User: How does a nanobody grip a mostly helical surface crowded with lysines and arginines, where only a few nonpolar and aromatic side chains break up the charge? The target is a bacterial transcriptional regulator.

Target: MDSQEFKRLRKKLGKNQRQMAELLAVSLKAIHSYEQGWRTVPPAVARQVYFLTSRLGAGDHRPCWDVTGCPEERKVNCPAWEFRSGEICWFVNGTLCDGTARKSWDDKMLVCRNCKMFANRVAD

Starting nanobody: QVKLQESGGGLVQPGESLTLSCAVSVRDFDDYIMGWYRQAPGKQREMVASIFDDGDALYLDSVKGRFTVSRDNTKNTVKLQMNSLKPEDTAIYYCNALDLRYPGDRYYWGQGTQVTVSS

Co-folded model of the target and the binder:
């Protein structure tokens, strides 16, 4: 998540920087630093922002394995299935969308940003 | 209407000091993050320092230890103390106010004051 995306999503949540700081349990200085591009948005903060953004609308509640047609063997071995997280599969690391789990959440997001589960529900 | 008026710019020698001042016409000064930005010829405007309502501050790495931002909430003024000035500090310096009351962010700018450090 870069500074422009963070600012766009804050505005989409209808929050000023002070309210965003309270909502994310971080300092106002941290929020301002994220939006100036002086500090990288931590993955934990980015996940919270994406989660809250995903909750703004009525939304599609279908799990990722129904939307993407995930093979049964892959599905039942995936953390998204194990933790009942198919609606927010992008939040959970270790998912098997390409057959192999990514080592980091940032690497996973390179895949998720082009997936219907993220693009239609979080990215806009 | 928010108005910002900078003063204190000038021509100085390397190693000298300047104090920039900004008078801010607002009712609720605590609702603003105040800042100083600069723009050198041919470059993009960059943040130099920001100061929050509680007096905490952010600084550009290249000015840390040399520049100090402060605010007086009773006089609605912001100051930038610039010590150990270098030729690379030459720029137009802008006072800036960010209105924190609105999600859409409202930035207000002064007209700028020139700081020139001789080479």
């Amino acid at each position: 998540m870069d500074s422009q995306e963070f600012k766009r999503l804050r505005k989409k949540l209808g929050k000023n920087q002070r309210q965003m700081a309270e909502l994310l349990a971080v300092s106002l200085k941290a929020i301002h630093s994220y939006e100036q591009g002086w500090r990288t948005v931590p993955p934990a903060v980015a996940r919270q922002v994406y989660f809250l953004t995903s909750r703004l609308g009525a939304g599609d509640h279908r799990p990722c394995w129904d939307v993407t047609g995930c093979p049964e063997e892959r599905k039942v071995n995936c953390p998204a299935w194990e933790f009942r997280s198919g609606e927010i599969c992008w939040f959970v690391n270790g998912t098997l969308c390409d057959g192999t789990a990514r080592k980091s959440w940032d690497d996973k997001m390179l895949v998720c940003r082009n997936c219907k589960m993220f693009a239609n529900r979080v990215a806009d | 209407q928010v108005k910002l008026q900078e003063s204190g710019g000038g021509l100085v020698q390397p190693g000298e000091s300047l104090t920039l001042s900004c008078a801010v016409s607002v009712r609720d000064f605590d609702d603003y993050i105040m800042g100083w930005y600069r723009q050198a010829p041919g470059k993009q405007r960059e943040m130099v320092a920001s100061i929050f309502d509680d007096g905490d501050a952010l600084y550009l790495d290249s000015v840390k230890g040399r520049f100090t931002v402060s605010r007086d909430n009773t006089k609605n003024t912001v100051k930038l103390q610039m010590n150990s000035l270098k030729p690379e500090d030459t720029a137009i310096y802008y006072c800036n106010a960010l209105d924190l009351r609105y999600p859409g962010d409202r930035y207000y700018w002064g007209q700028g004051t020139q700081v020139t450090v001789s080479s």

Expert: Acidic side chains can pair with those charges, though water competes for them, while nonpolar groups can shelter against rings and lysine stems. All structures and effects here are computed predictions, with nothing measured. Numbering is sequential along each chain.

Initially, binder D31 and D53 pair with target R18, D56 with K29, and D105 with R10. Binder I33, F52 and L100 cover target L28 and H32, while M47, L58 and L60 meet W38. Each variant is compared with the template, the best design so far.

User: What does I33T/Y107L do, in CDR1 and CDR3?

Expert: It gives a predicted loss. I33 rests against target H32, whereas the smaller, polar threonine only grazes L28, probably covering this patch less well. L107 also gives up the tyrosine's faint contacts with target K7 and Q36.

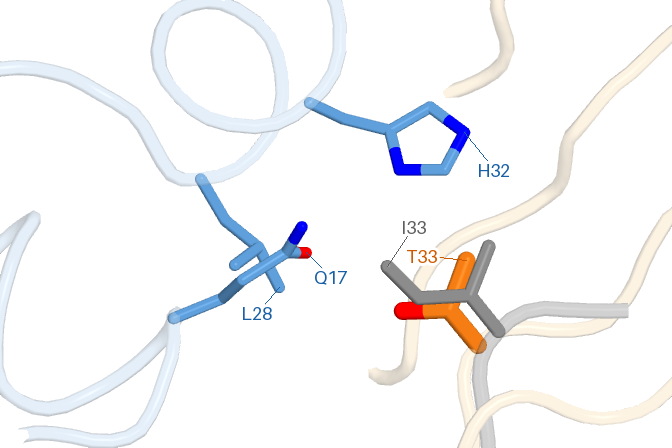
I33T near target Q17, L28 and H32, with the old side chain gray, the new one orange and target residues blue. These views use one predicted model apiece and draw its polar contacts as dashes; the description keeps to bonds found in a majority of the models.

User: And S50G/P103A, in CDR2 and CDR3?

Expert: The modelled interface holds level, so the template stays. Alanine keeps proline's backbone hydrogen bond to target R10 and its contacts with G14 and K15, suggesting the ring is dispensable. Glycine loses only a light touch on target H32, and binder D31's salt bridge to R18 lapses.

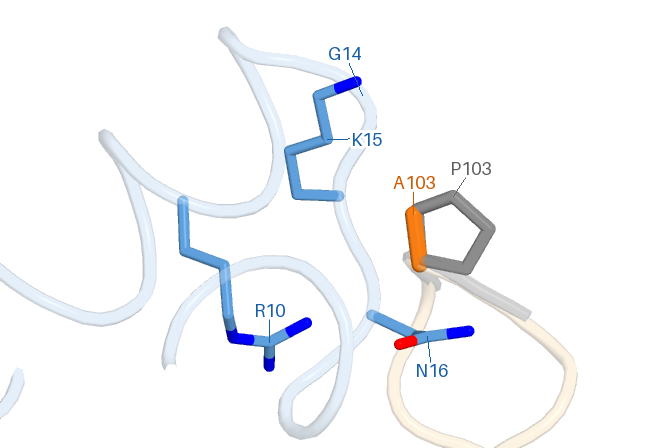
P103A beside target R10, G14, K15 and N16.

User: How about D30S/F52N/D56S/R101S, across all three loops?

Expert: This is a far poorer predicted binder, with no reliable placement. It removes the F52 ring from target L28, K29 and H32 and the D56 charge from K29, either of which could be costly.

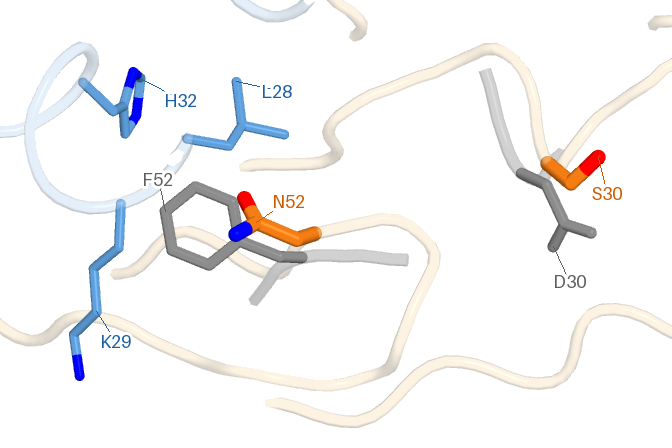
F52N and D30S, with target L28, K29 and H32.

User: What about I33S/S50Y/Y59V/D105Y?

Expert: The modelled interface deteriorates sharply, and the binding geometry becomes uncertain. Serine offers target H32 less surface than I33, tyrosine may crowd position 50, and Y105 cannot form a salt bridge with target R10.

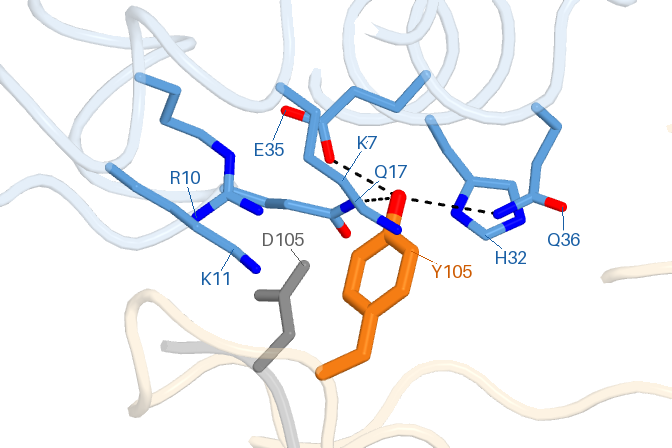
D105Y amid target K7, R10, K11 and E35.

User: Suppose CDR3 takes Y102D/P103D?

Expert: It is predicted to bind worse, without settling into a clear position. The original residues lie along the target's G14–N16 loop, where adjacent carboxylates may shed water without finding partners.

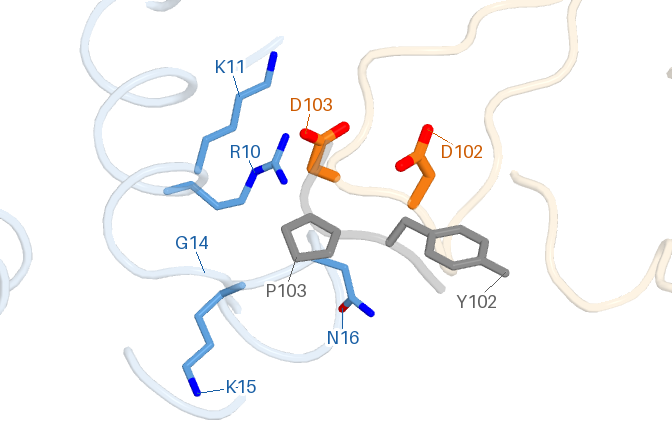
P103D and Y102D by target R10, G14, K15 and N16.

User: What comes of A57G/D105E?

Expert: A predicted loss. G57 keeps the backbone hydrogen bond to target K29, and the longer E105 trades target R10 for salt bridges with K7 and K11. R10 may be the better partner, or glycine may loosen CDR2.

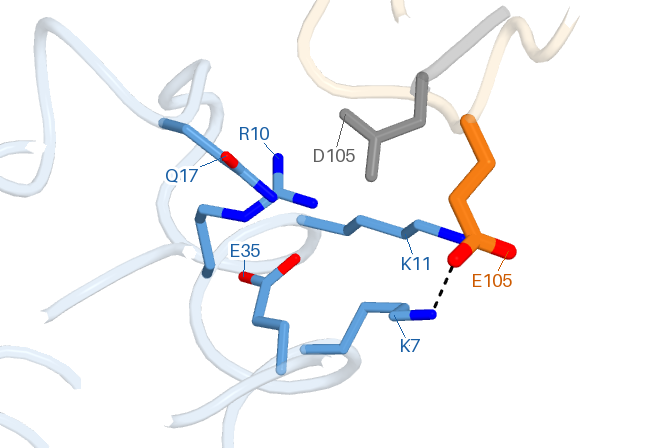
D105E among target K7, R10 and K11.

User: And S50Q/L98Q?

Expert: The modelled interface deteriorates, leaving no dependable contacts to inspect. Both original residues skim target H32, and L98 also Q17, so two flexible amides may fit poorly there.

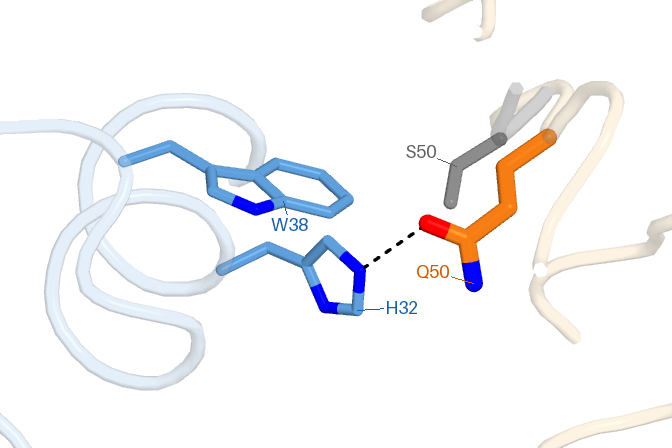
S50Q near target H32 and W38.

User: How does I33L/L100W fare?

Expert: It is predicted to bind much worse, and its placement is unresolved. I33 meets target H32, while L100 lies against L28 with its backbone bonded to N16. Altered branching and a bulky indole could both upset that fit.

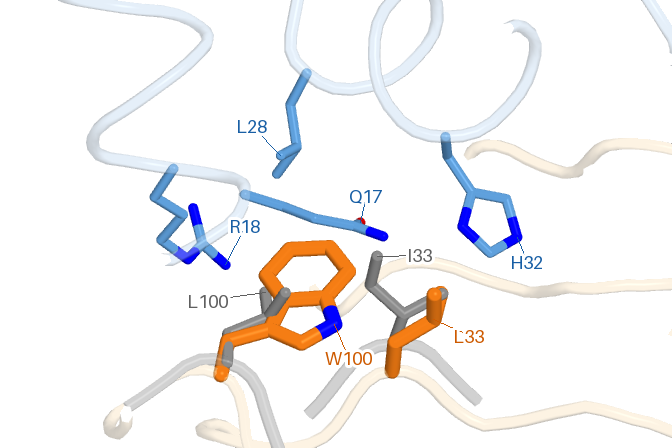
L100W and I33L, with target Q17, R18, L28 and H32.

User: What about S50Y/D105W?

Expert: The predicted loss is large, with no trustworthy arrangement. Tyrosine again replaces a small residue beside target H32, and tryptophan removes the charge facing R10. Their effects cannot be separated.

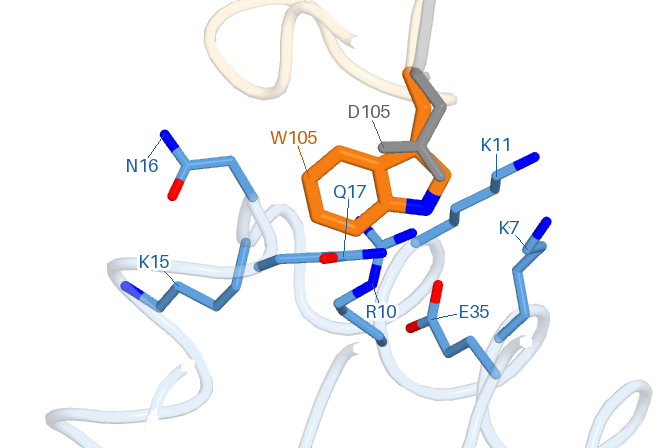
D105W, overlaid on the template's pose, near target K7, R10, K11 and E35.

User: And F52L/D53E/A57E/Y102N, mostly in CDR2?

Expert: This is a poorer predicted binder, and its docking is uncertain. Leucine may not replace the flat ring spanning target L28, K29 and H32, while E53 lengthens a side chain already reaching R18.

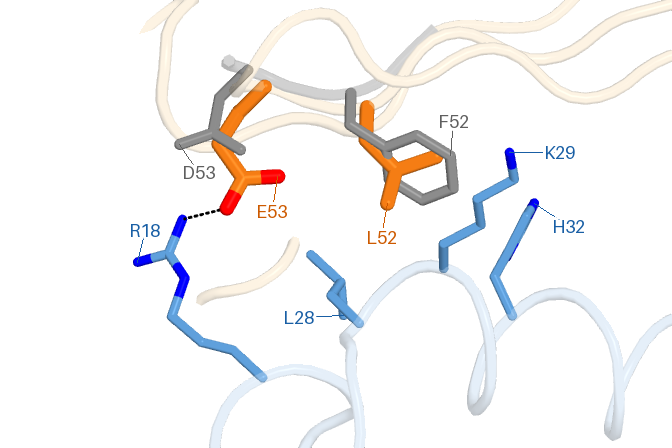
F52L and D53E, with target R18, L28, K29 and H32.

User: What happens with D31E/S50D/L58I/R101S?

Expert: Predicted binding is about unchanged, and the template stays. D50 gains a hydrogen bond to target H32, but E31 loses the R18 salt bridge, and I58 keeps K29 while leaving W38. These shifts may cancel.

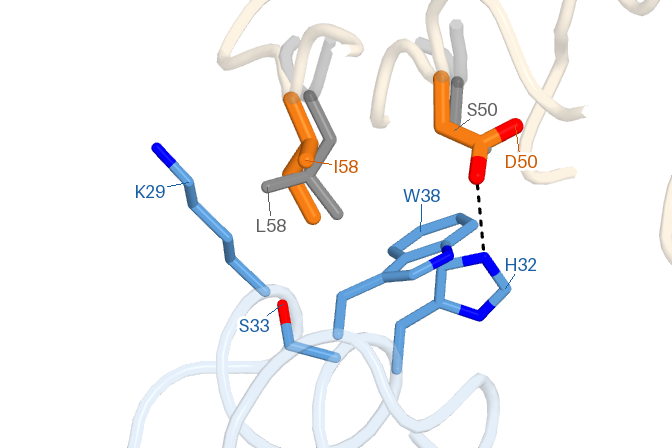
L58I and S50D near target K29, H32 and W38.

User: What of S50T/D105G?

Expert: It is predicted to bind worse, with no well-defined complex. Glycine removes the acid paired with target R10 and may slacken CDR3, while threonine adds a branch beside target H32.

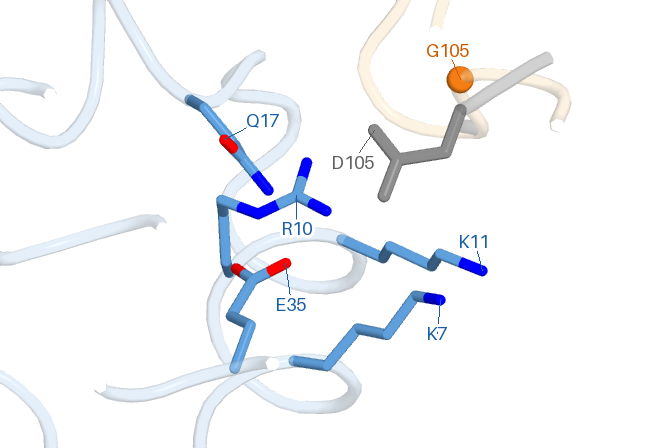
D105G near target K7, R10 and K11.

User: And Y59L/R101T, in CDR2 and CDR3?

Expert: The modelled interface improves, and this becomes the template. Both positions still only brush target W38 and N16, respectively, so their own contacts don't explain it. Elsewhere, binder M47 reaches H32, L100 reaches R18 and the Y102 backbone bonds to N16, while P103 loses its contacts. Dropping a positive charge near a basic surface might help, although R101S came with no gain in other combinations.

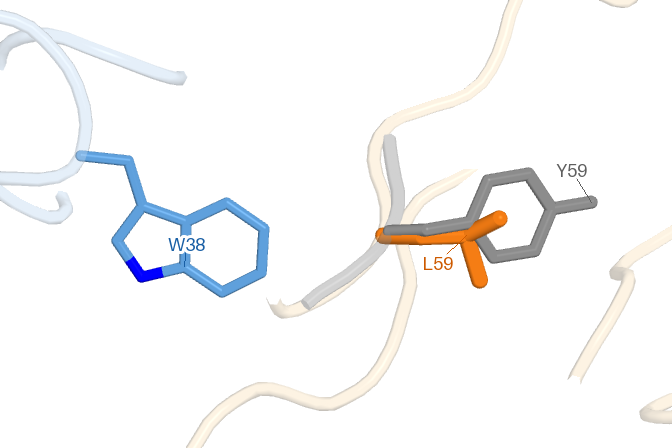
Y59L beside target W38.

User: How about I33F/F52S/D53S/G104L?

Expert: A large predicted loss, with no credible placement. Serine strips the F52 ring from target L28, K29 and H32, and a new ring at position 33 does not rescue the variant. Leucine may also restrict the CDR3 backbone at G104.

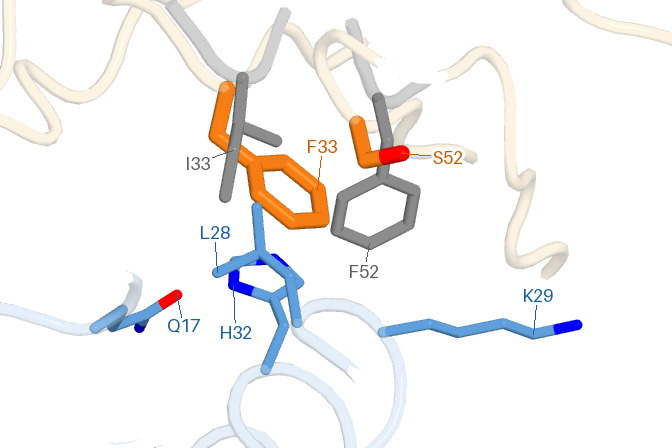
I33F and F52S, with target L28, K29 and H32.

User: What does D53S/L98F do?

Expert: It is a better predicted binder and the new template. Where L98 lies against target Q17, phenylalanine reaches both Q17 and H32, plausibly filling spare room. S53 gives up a salt bridge to target R18, which binder D31 still serves. Binder Y37 also regains its hydrogen bond to Q36, while M47, S50 and L58 lose contact with H32.

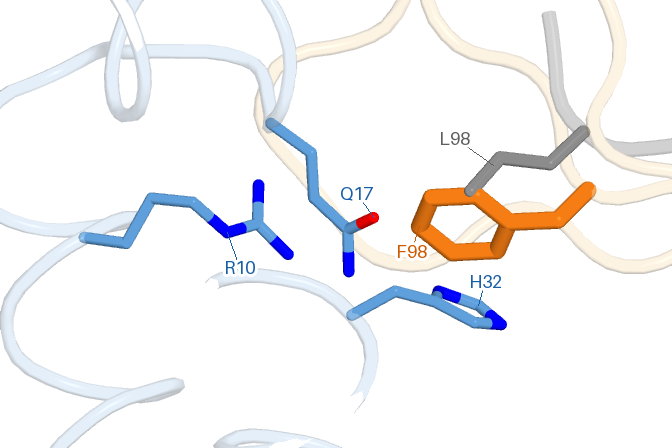
L98F with target R10, Q17 and H32.

User: And D31Y/L100Q?

Expert: The modelled interface deteriorates greatly. Y31 abandons the salt bridge to target R18, and binder D30 loses its backbone bond there. Q100 makes backbone hydrogen bonds with target Q17 and R18 but loses leucine's packing against R18 and L28. With D53 already gone, R18 is probably left poorly satisfied.

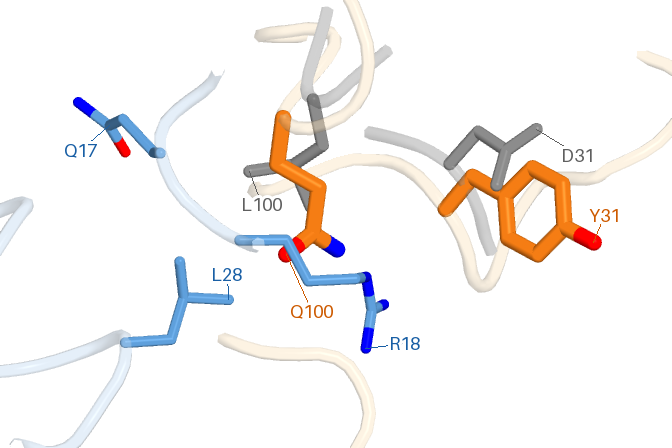
L100Q and D31Y beside target Q17, R18 and L28.

User: What about Y102K/P103S/R106E/Y107D, all in CDR3?

Expert: It brings a predicted gain and becomes the template. R106 has no lasting partner, whereas E106 forms salt bridges with target K7 and R10, taking over from binder D105. That charge reversal plausibly suits the basic helix, though it is not tested alone. S103 stays against target G14 and K15 but loses the R10 backbone bond, D107 gives up tyrosine's bond to Q36, and K102 remains peripheral.

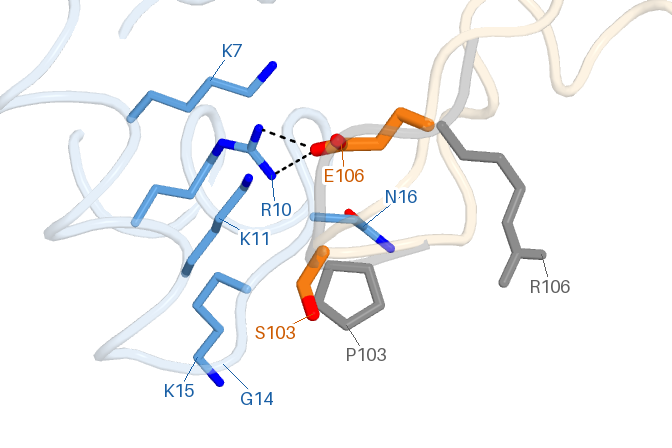
P103S and R106E near target K7, R10, G14 and K15.

User: And F52S/L58E, in CDR2?

Expert: It is predicted to bind far worse. E58 retains leucine's contacts with target K29 and W38 and adds a hydrogen bond to S33, but S52 loses all the ring's contacts with L28, K29 and H32. That lost packing is the likelier cause.

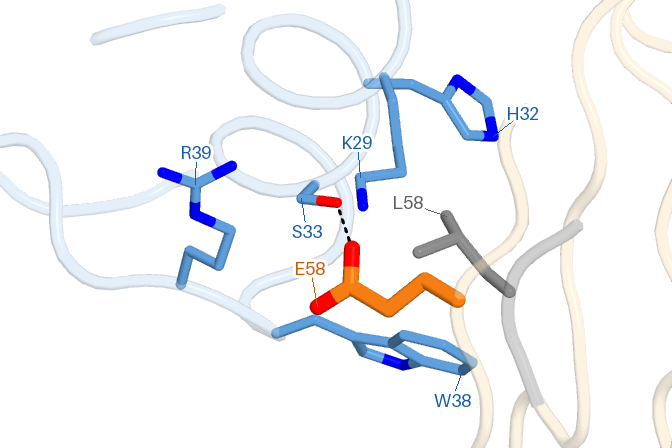
L58E among target K29, H32, S33 and W38.

User: Which design comes out best overall?

Expert: The one carrying D53S/Y59L/L98F/R101T/Y102K/P103S/R106E/Y107D. It is a far better predicted binder than the start, though confidence in its interface is only moderate.

Final nanobody: QVKLQESGGGLVQPGESLTLSCAVSVRDFDDYIMGWYRQAPGKQREMVASIFSDGDALLLDSVKGRFTVSRDNTKNTVKLQMNSLKPEDTAIYYCNAFDLTKSGDEDYWGQGTQVTVSS

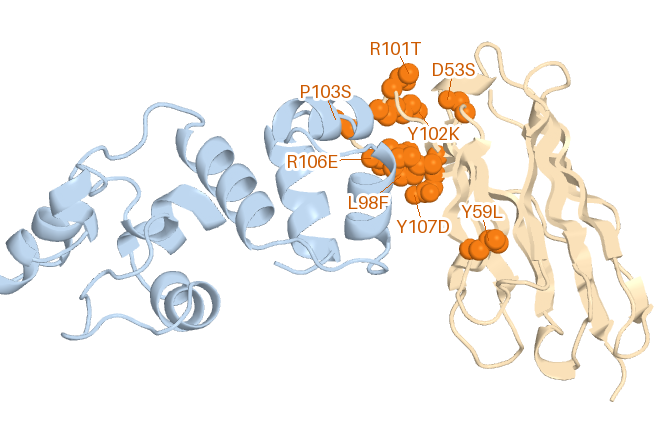
The final complex, with the target pale blue, the binder pale orange and side chains that differ from the start as orange spheres.

User: So what does this target want from a binder?

Expert: The predictions favor a nonpolar center with well-placed acids around it. Over target L28 and H32, they favor aromatic F52 and F98 with aliphatic I33 and L100. Every variant replacing I33, F52 or L100 fares worse, although always alongside other changes. Binder M47, L58 and L60 cover target W38, and Y37 hydrogen-bonds to Q36.

At the edges, the favored design pairs binder D31 with target R18, D56 with K29, and E106 with K7 and R10. Backbone bonds from binder positions 30, 57 and 100 add to these, and position 103 accepts proline, alanine or serine against the target's loop.

The predictions discourage bulky residues at binder position 50, polar replacements for I33, F52 or L100, and leaving target R10 or R18 without an acidic partner. Extra negative charge alone is no remedy, since several variants that add it are predicted to bind worse.